# Varying a minibinder against a DUF4143 domain-containing protein

The target was a bacterial DUF4143 domain-containing protein.

Target sequence: MAALGLGPDDLLADLNTFGLLFETMCVRDLRVYADSLQGNVYHYRDKNGLECDAVVHLRNGSYGLVEIKLGGDRLIEEGAQTLLRLARKIDVTKMKVPSFLMVLTGTSKYAFRREDGVLVVPVGCLKD

Starting binder: DENSILAFAVLIALAIAARRGSEKELEEFYEIQMEGNKPELSEEEIKEIEALFEKLKEKLKKR

Here is the predicted structure of the unmutated complex.
Amino acid sequence: MAALGLGPDDLLADLNTFGLLFETMCVRDLRVYADSLQGNVYHYRDKNGLECDAVVHLRNGSYGLVEIKLGGDRLIEEGAQTLLRLARKIDVTKMKVPSFLMVLTGTSKYAFRREDGVLVVPVGCLKD
Amino acid sequence: DENSILAFAVLIALAIAARRGSEKELEEFYEIQMEGNKPELSEEEIKEIEALFEKLKEKLKKR
């Protein structure tokens, strides 16, 4: 890092940039997966500013909400709470309930379901 | 019901891993997922995950 001339502010900016690159990568991976099932992935934003990183639509009309977090227990917890909040705000008179809530993360060892029902899914085979 | 969601999570994890991993890296990741989740998965779900894993390996051999 010293050979690159990076200071503390540069390192913080690099962590933010790495998080954005990780999110972009994960959205791309989700699109490839969804395409293989003749589904779609899109970013959701409504008039009230309700926003979800990725909505995975499946061919059968079901869908899931996905938050992407680089990792660590705190970020995974934050992602899970965001998904739960989003799910509570779904207008069930206009939309089905989500079939799954998922946090994609770089730090979990294996996929698991939290006690609150949110799935935590590792992004495997990262170069490190 | 809950097992179906877990199987789906494992399927997604494998599909994502295969985008970047070598065949060896994918096999190692697969073994970790199955070791952690097999006790919670039905035989039918295990077969589905195994089938996807084999398809992903075949795609990697063609790269």

All structures and binding effects described here came from computation rather than measurement.

## Trial 1: F8->L + A15->F

Predicted affinity increased with F8->L + A15->F, and this variant became the running best. In the binder's first helix, L8 still touched target F100 but no longer reached Y33. F15 extended alanine's contact with target Y33 to V32 and S36. The broad ring plausibly covered that target helix better, though neither change was tested alone.

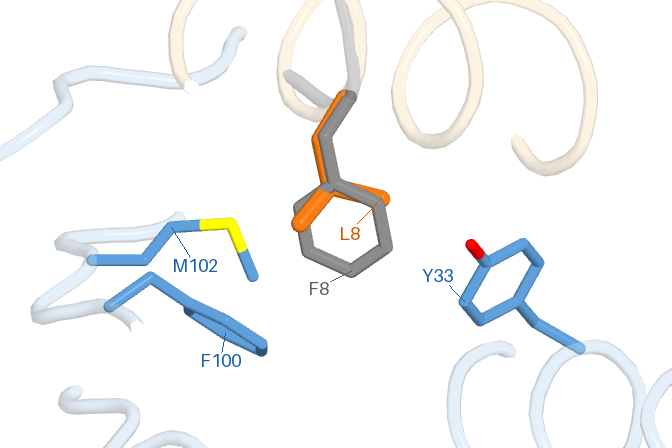
F8->L beside target Y33, F100 and M102, with the old side chain gray, the new one orange and target residues blue. Here and below, any dashes link polar atoms that lie close in one sampled model; only those that persist from model to model count as bonds in the text.

## Trial 2: R20->H + G21->M

R20->H + G21->M ranked far lower than the running best. Binder H20 kept target M25 and added C125, but replaced arginine's salt bridge to D29 with a hydrogen bond. The loop residue M21 reached target G124, while binder A17 lost both G124 and C125. Losing the charge pair or displacing A17 could each have been costly.

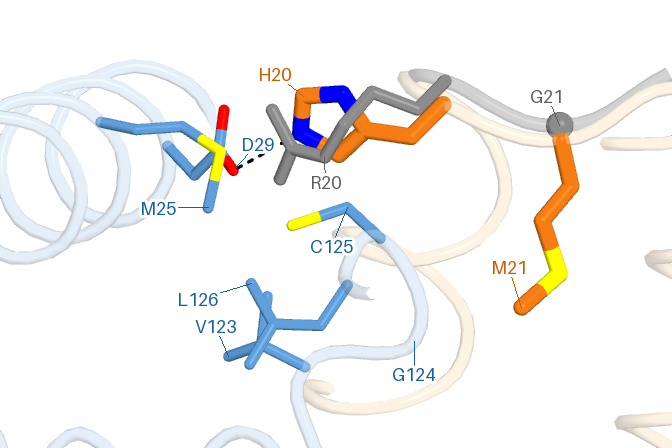
R20->H + G21->M near target M25, D29, G124 and C125.

## Trial 3: E2->A + I5->Q

The predicted effect of E2->A + I5->Q was positive, and both changes were carried forward. At the start of the binder's first helix, A2 still touched target R113 but gave up the salt bridge. Q5 retained isoleucine's contact with target L119 and added hydrogen bonds to R113 and the S99 backbone, which may have outweighed that loss.

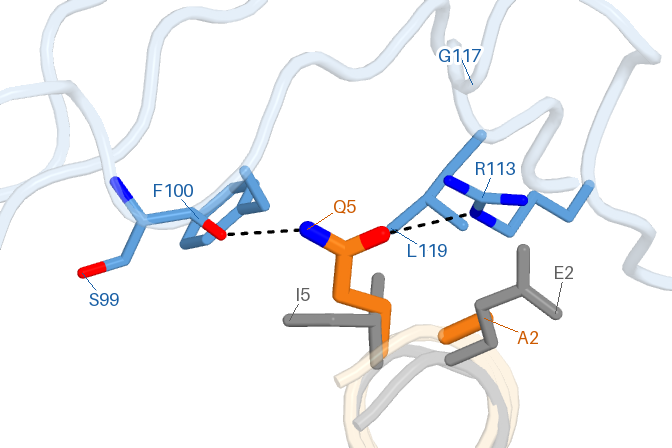
E2->A + I5->Q near target S99, R113 and L119.

## Trial 4: A17->E

A17->E made predicted binding much weaker. The binder's alanine had nestled against target loop residues G124 and C125. Glutamate exchanged those contacts for a salt bridge to target K127, while binder I16 lost target L104 and binder F29 lost G124. The site probably had too little room for a long, charged side chain.

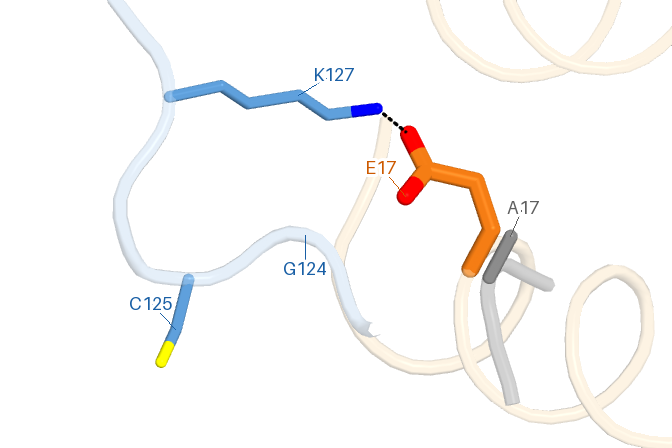
A17->E beside target G124, C125 and K127.

## Trial 5: A17->E + Q33->N

With A17->E + Q33->N, predicted affinity fell steeply. Q33, in the binder's second helix, had rested against target Y110 and hydrogen-bonded to the backbone of K109 and A111. The variant could not be placed reliably, so its contacts were unknown. A17->E had been damaging enough alone to account for the drop.

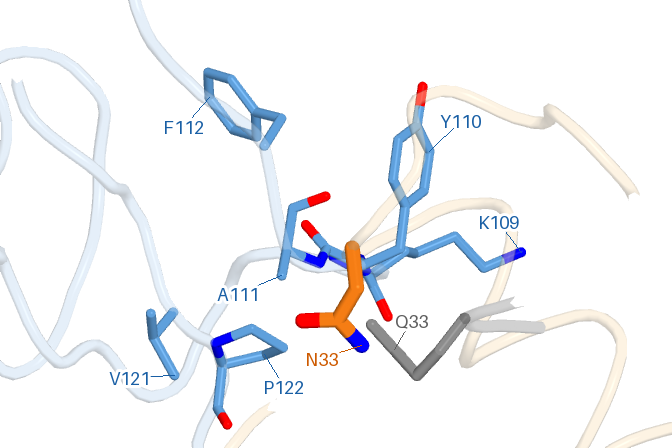
Q33->N, laid onto the earlier design's pose, near target K109, Y110 and A111.

## Trial 6: F29->A

F29->A had a strongly negative predicted effect. The phenylalanine, in the binder's second helix, had covered target P122 and G124, whereas alanine made no lasting contact. Binder F15 also lost target S36, and binder A17 lost C125. Aromatic rings stack well on proline, and removing this one likely left a gap.

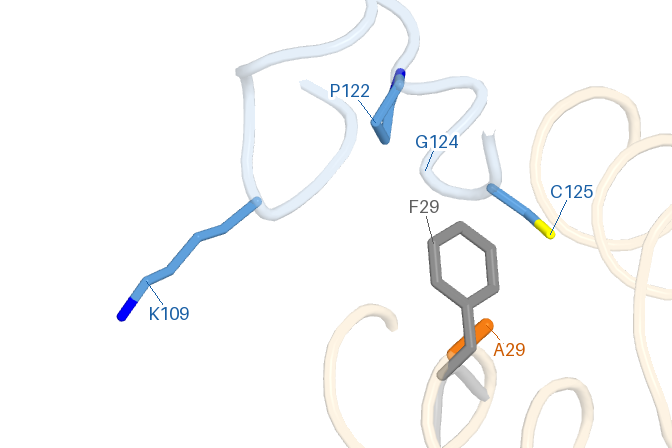
F29->A beside target P122 and G124.

## Trial 7: L8->I + Q33->L

Predicted binding was far weaker after L8->I + Q33->L. Binder I8 kept leucine's contact with target F100. L33 touched target Y110 and P122, but its hydrocarbon side chain could not reproduce glutamine's two backbone hydrogen bonds, a plausible cost. Contacts along the binder's first helix shifted too, with target F112, L119 and S36 each losing a partner.

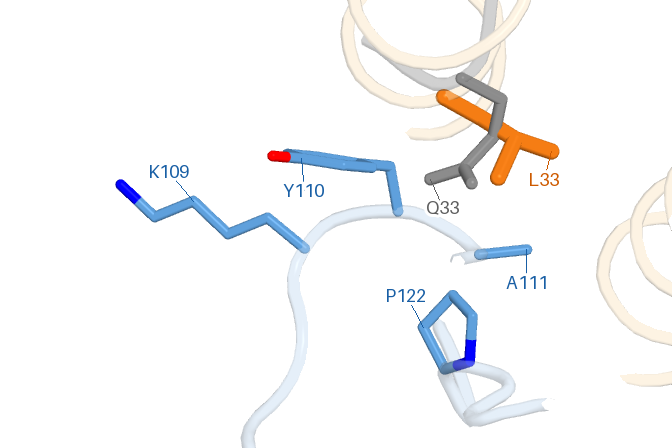
Q33->L near target K109, Y110, A111 and P122.

## Trial 8: L8->T + Q33->N

L8->T + Q33->N ranked lower than the running best. Binder T8 still met target F100, though with less nonpolar surface. N33, one carbon shorter than glutamine, kept target Y110 and the A111 hydrogen bond but missed the K109 backbone. Binder A17 also lost target C125. Either change could have contributed.

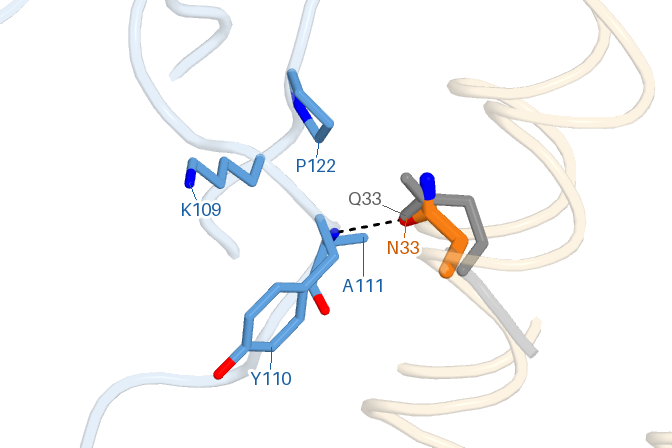
Q33->N beside target K109, Y110 and A111.

## Trial 9: F15->I + R19->Y

Predicted affinity decreased sharply with F15->I + R19->Y. The changes removed the binder's ring over target V32, Y33 and S36, along with the arginine that touched V32 and formed a salt bridge with target D29. No dependable binding pose emerged, so the two losses could not be weighed separately.

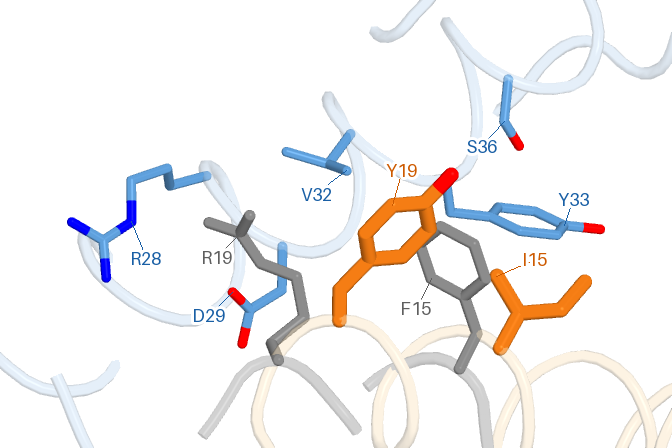
F15->I + R19->Y near target D29, V32, Y33 and S36.

## Trial 10: Q33->N

On its own, Q33->N ranked far lower. Binder N33 again kept target Y110 and A111 while losing the hydrogen bond to K109. Binder A2 lost target R113 and A17 lost C125, although target V121 and Y110 gained contacts. Shorter reach may have mattered, but the contacts did not explain why this fared worse than the pairing with L8->T.

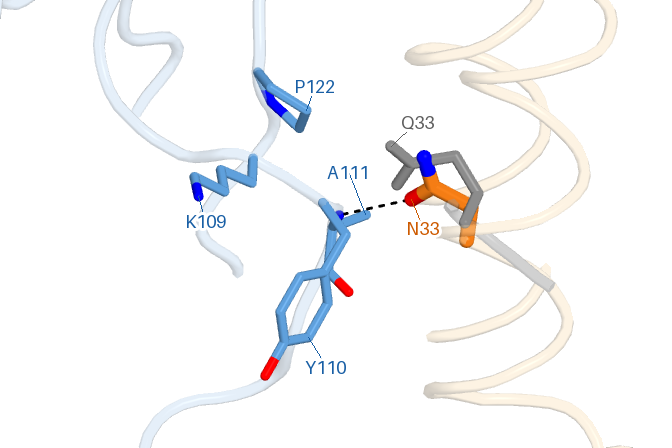
Q33->N with target K109, Y110, A111 and P122.

## Trial 11: I12->K

The predicted effect of I12->K was severely negative. I12, midway along the binder's first helix, had sat against target Y33 and M102, and the lysine variant had no reliable pose. Burying a charge in this hydrophobic patch probably meant shedding water without gaining an acidic partner.

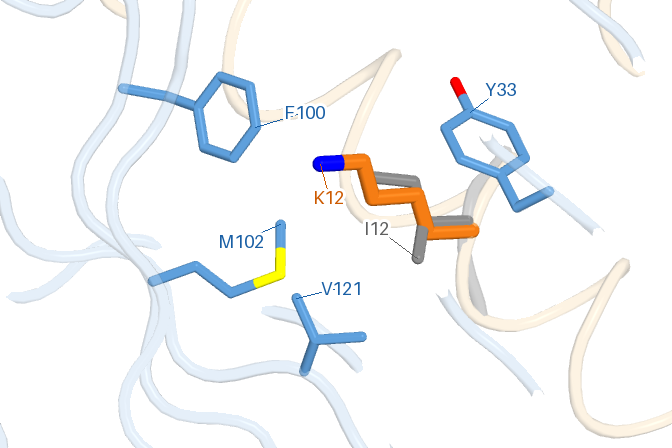
I12->K, laid onto the earlier design's pose, among target Y33, F100, M102 and V121.

## Trial 12: F15->Y + N37->R

F15->Y + N37->R greatly weakened predicted binding. One change added a hydroxyl to the binder's ring over target V32, Y33 and S36. The other put a long cation where binder N37 had hydrogen-bonded to the target's A111 backbone. Either might have fitted poorly, but the pose was too uncertain to tell.

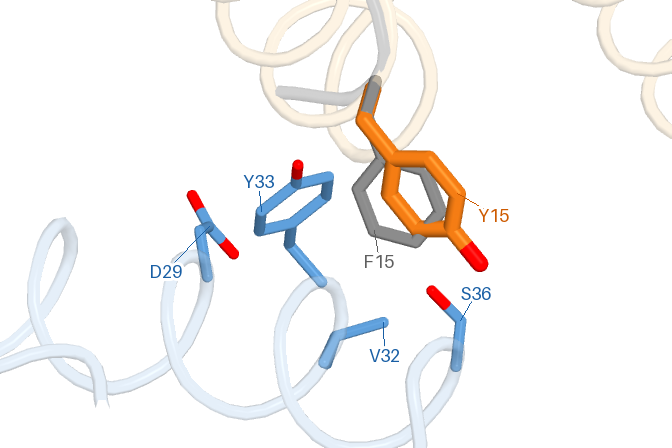
F15->Y near target V32, Y33 and S36.

## Trial 13: E25->D + F29->Y

A large decrease in predicted affinity followed E25->D + F29->Y. Binder E25 had only grazed target C125 and K127, whereas D25 formed a salt bridge with K127. Y29 kept the ring's contacts with target P122 and G124 and hydrogen-bonded to the P122 backbone. Binder A17 lost target C125, and binder R19 approached the like-charged target R28, but these shifts did not clearly explain so large a fall.

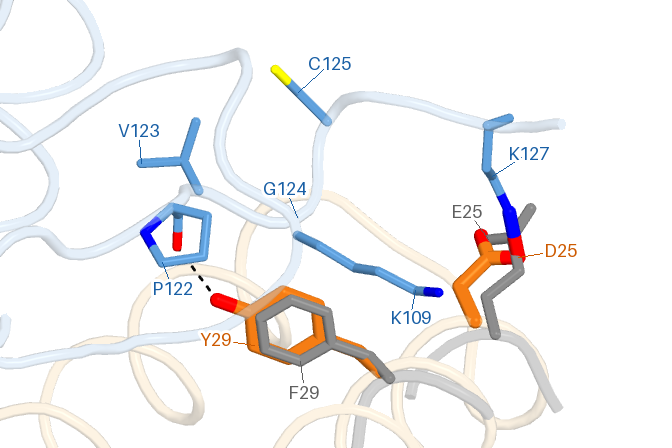
E25->D + F29->Y near target P122, G124, C125 and K127.

## Trial 14: G36->N

Predicted binding was stronger with G36->N, which joined the running best. Glycine, in the binder's second helix, had hardly reached target Y110, while asparagine lay against it. The added contact, and perhaps a less flexible helix, could explain the gain, which came even though binder R19 neared target R28.

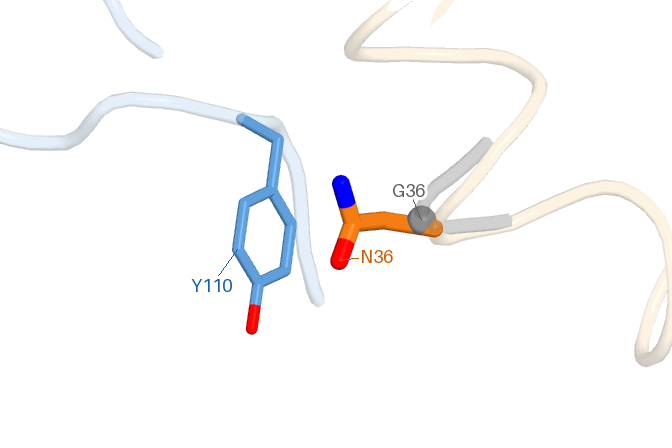
G36->N beside target Y110.

## Trial 15: Q33->N + P39->S

Q33->N + P39->S left predicted affinity about the same, and the running best stayed in place. Binder N33 again missed the target's K109 backbone, and neither proline nor serine at 39 made steady contact. Binder R19 added packing against target D29, and I32 against Y110. S39 or the newly present N36 may have cushioned the shorter side chain, but neither explanation was isolated.

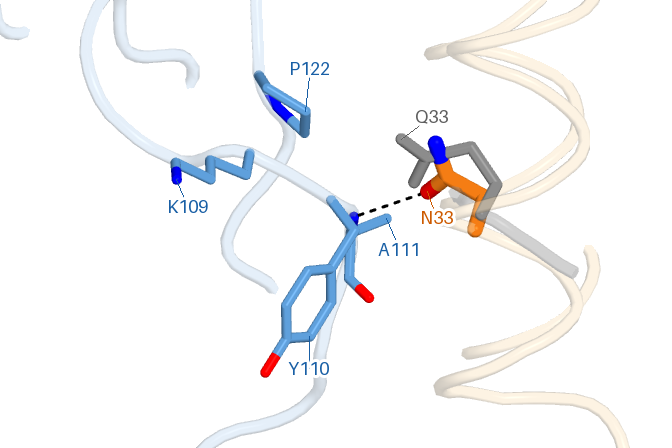
Q33->N near target K109, Y110 and A111.

## Trial 16: A17->E + E44->A

The pair A17->E + E44->A ranked far below the running best. Position 44, in the binder's third helix, made no steady target contact either way. Binder E17 lost target C125 and only brushed G124, while binder I16, R20 and F29 lost target L104, M25 and G124, respectively. Crowding at 17 was again the likelier cause.

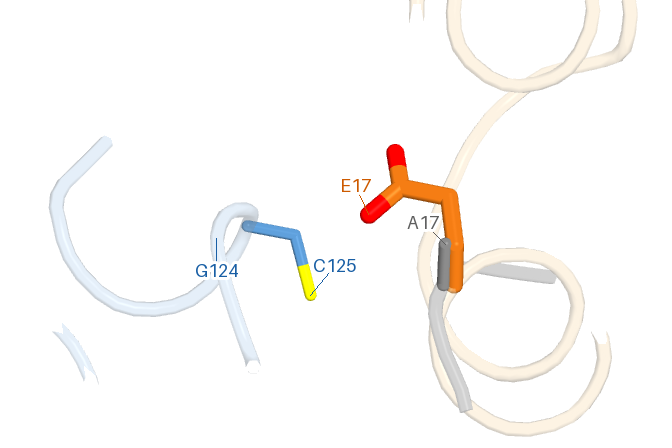
A17->E beside target G124 and C125.

## Trial 17: F53->Y

F53->Y was essentially neutral for predicted binding and was not kept. Neither ring engaged the target from the binder's third helix, so the added hydroxyl presumably had little to influence.

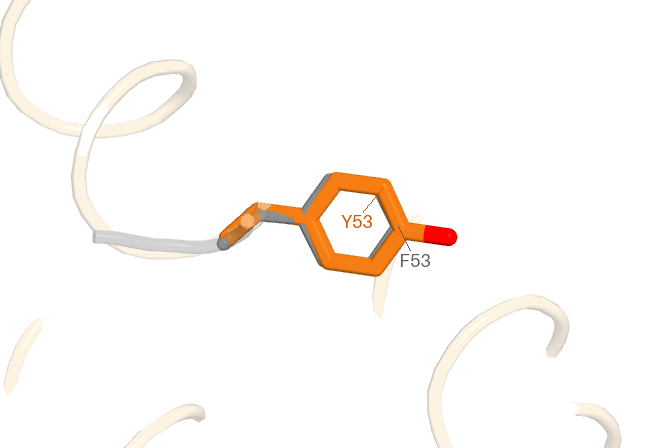
F53->Y, with no target residue close enough to be drawn.

## Trial 18: A17->E

Tested alone in the running best containing N36, A17->E lowered predicted affinity drastically. Glutamate again traded the close fit against target G124 and C125 for a salt bridge to K127, and binder F29 lost G124. The charge pair apparently could not repay the disrupted packing.

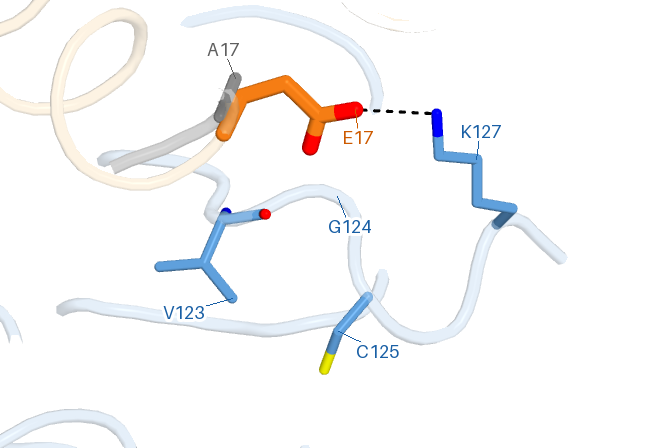
A17->E near target G124, C125 and K127.

## The final design

The best design overall came from trial 14 and carried E2->A + I5->Q + F8->L + A15->F + G36->N. It ranked far higher than the starting binder, and its interface was predicted with confidence.

Final binder: DANSQLALAVLIALFIAARRGSEKELEEFYEIQMENNKPELSEEEIKEIEALFEKLKEKLKKR

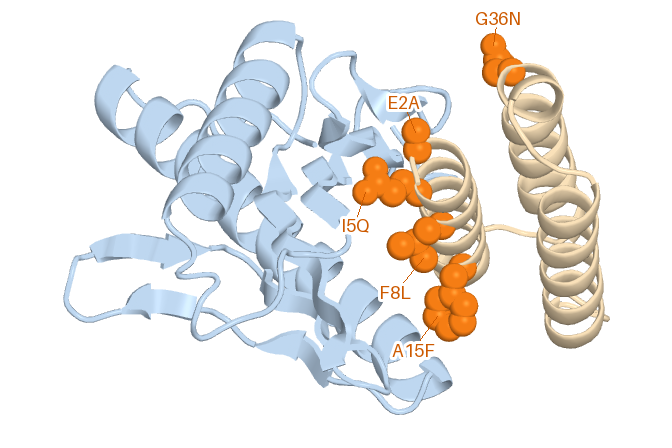
The final complex, with the target pale blue, the binder pale orange and side chains that differ from the start as orange spheres.

## What this target wants from a binder

The predictions favored a largely nonpolar face on the binder's first helix: L8 on target F100, I12 on Y33 and M102, F15 across V32, Y33 and S36, and a small A17 against G124 and C125. Binder L6, A9, A13 and I16 completed this face but were never varied. At its ends, the favored design placed binder Q5 at the target's S99 backbone and binder R19 and R20 at the acidic target D29, although these were tested only in paired changes.

On the second helix, the predictions favored F29 over target P122 and G124, and asparagine rather than glycine at 36 against target Y110. Binder Q33 and N37 supplied amides that bonded to the target's loop backbone. Glutamine was the safer choice at 33, with asparagine tolerated in only one combination.

The clearest things to avoid were lysine at binder position 12, glutamate at 17 and loss of the ring at 29. Salt bridges to target K127 appeared only in variants with much weaker predicted binding, so the models favored preserving the close fit around target G124 and C125 over reaching for that charge.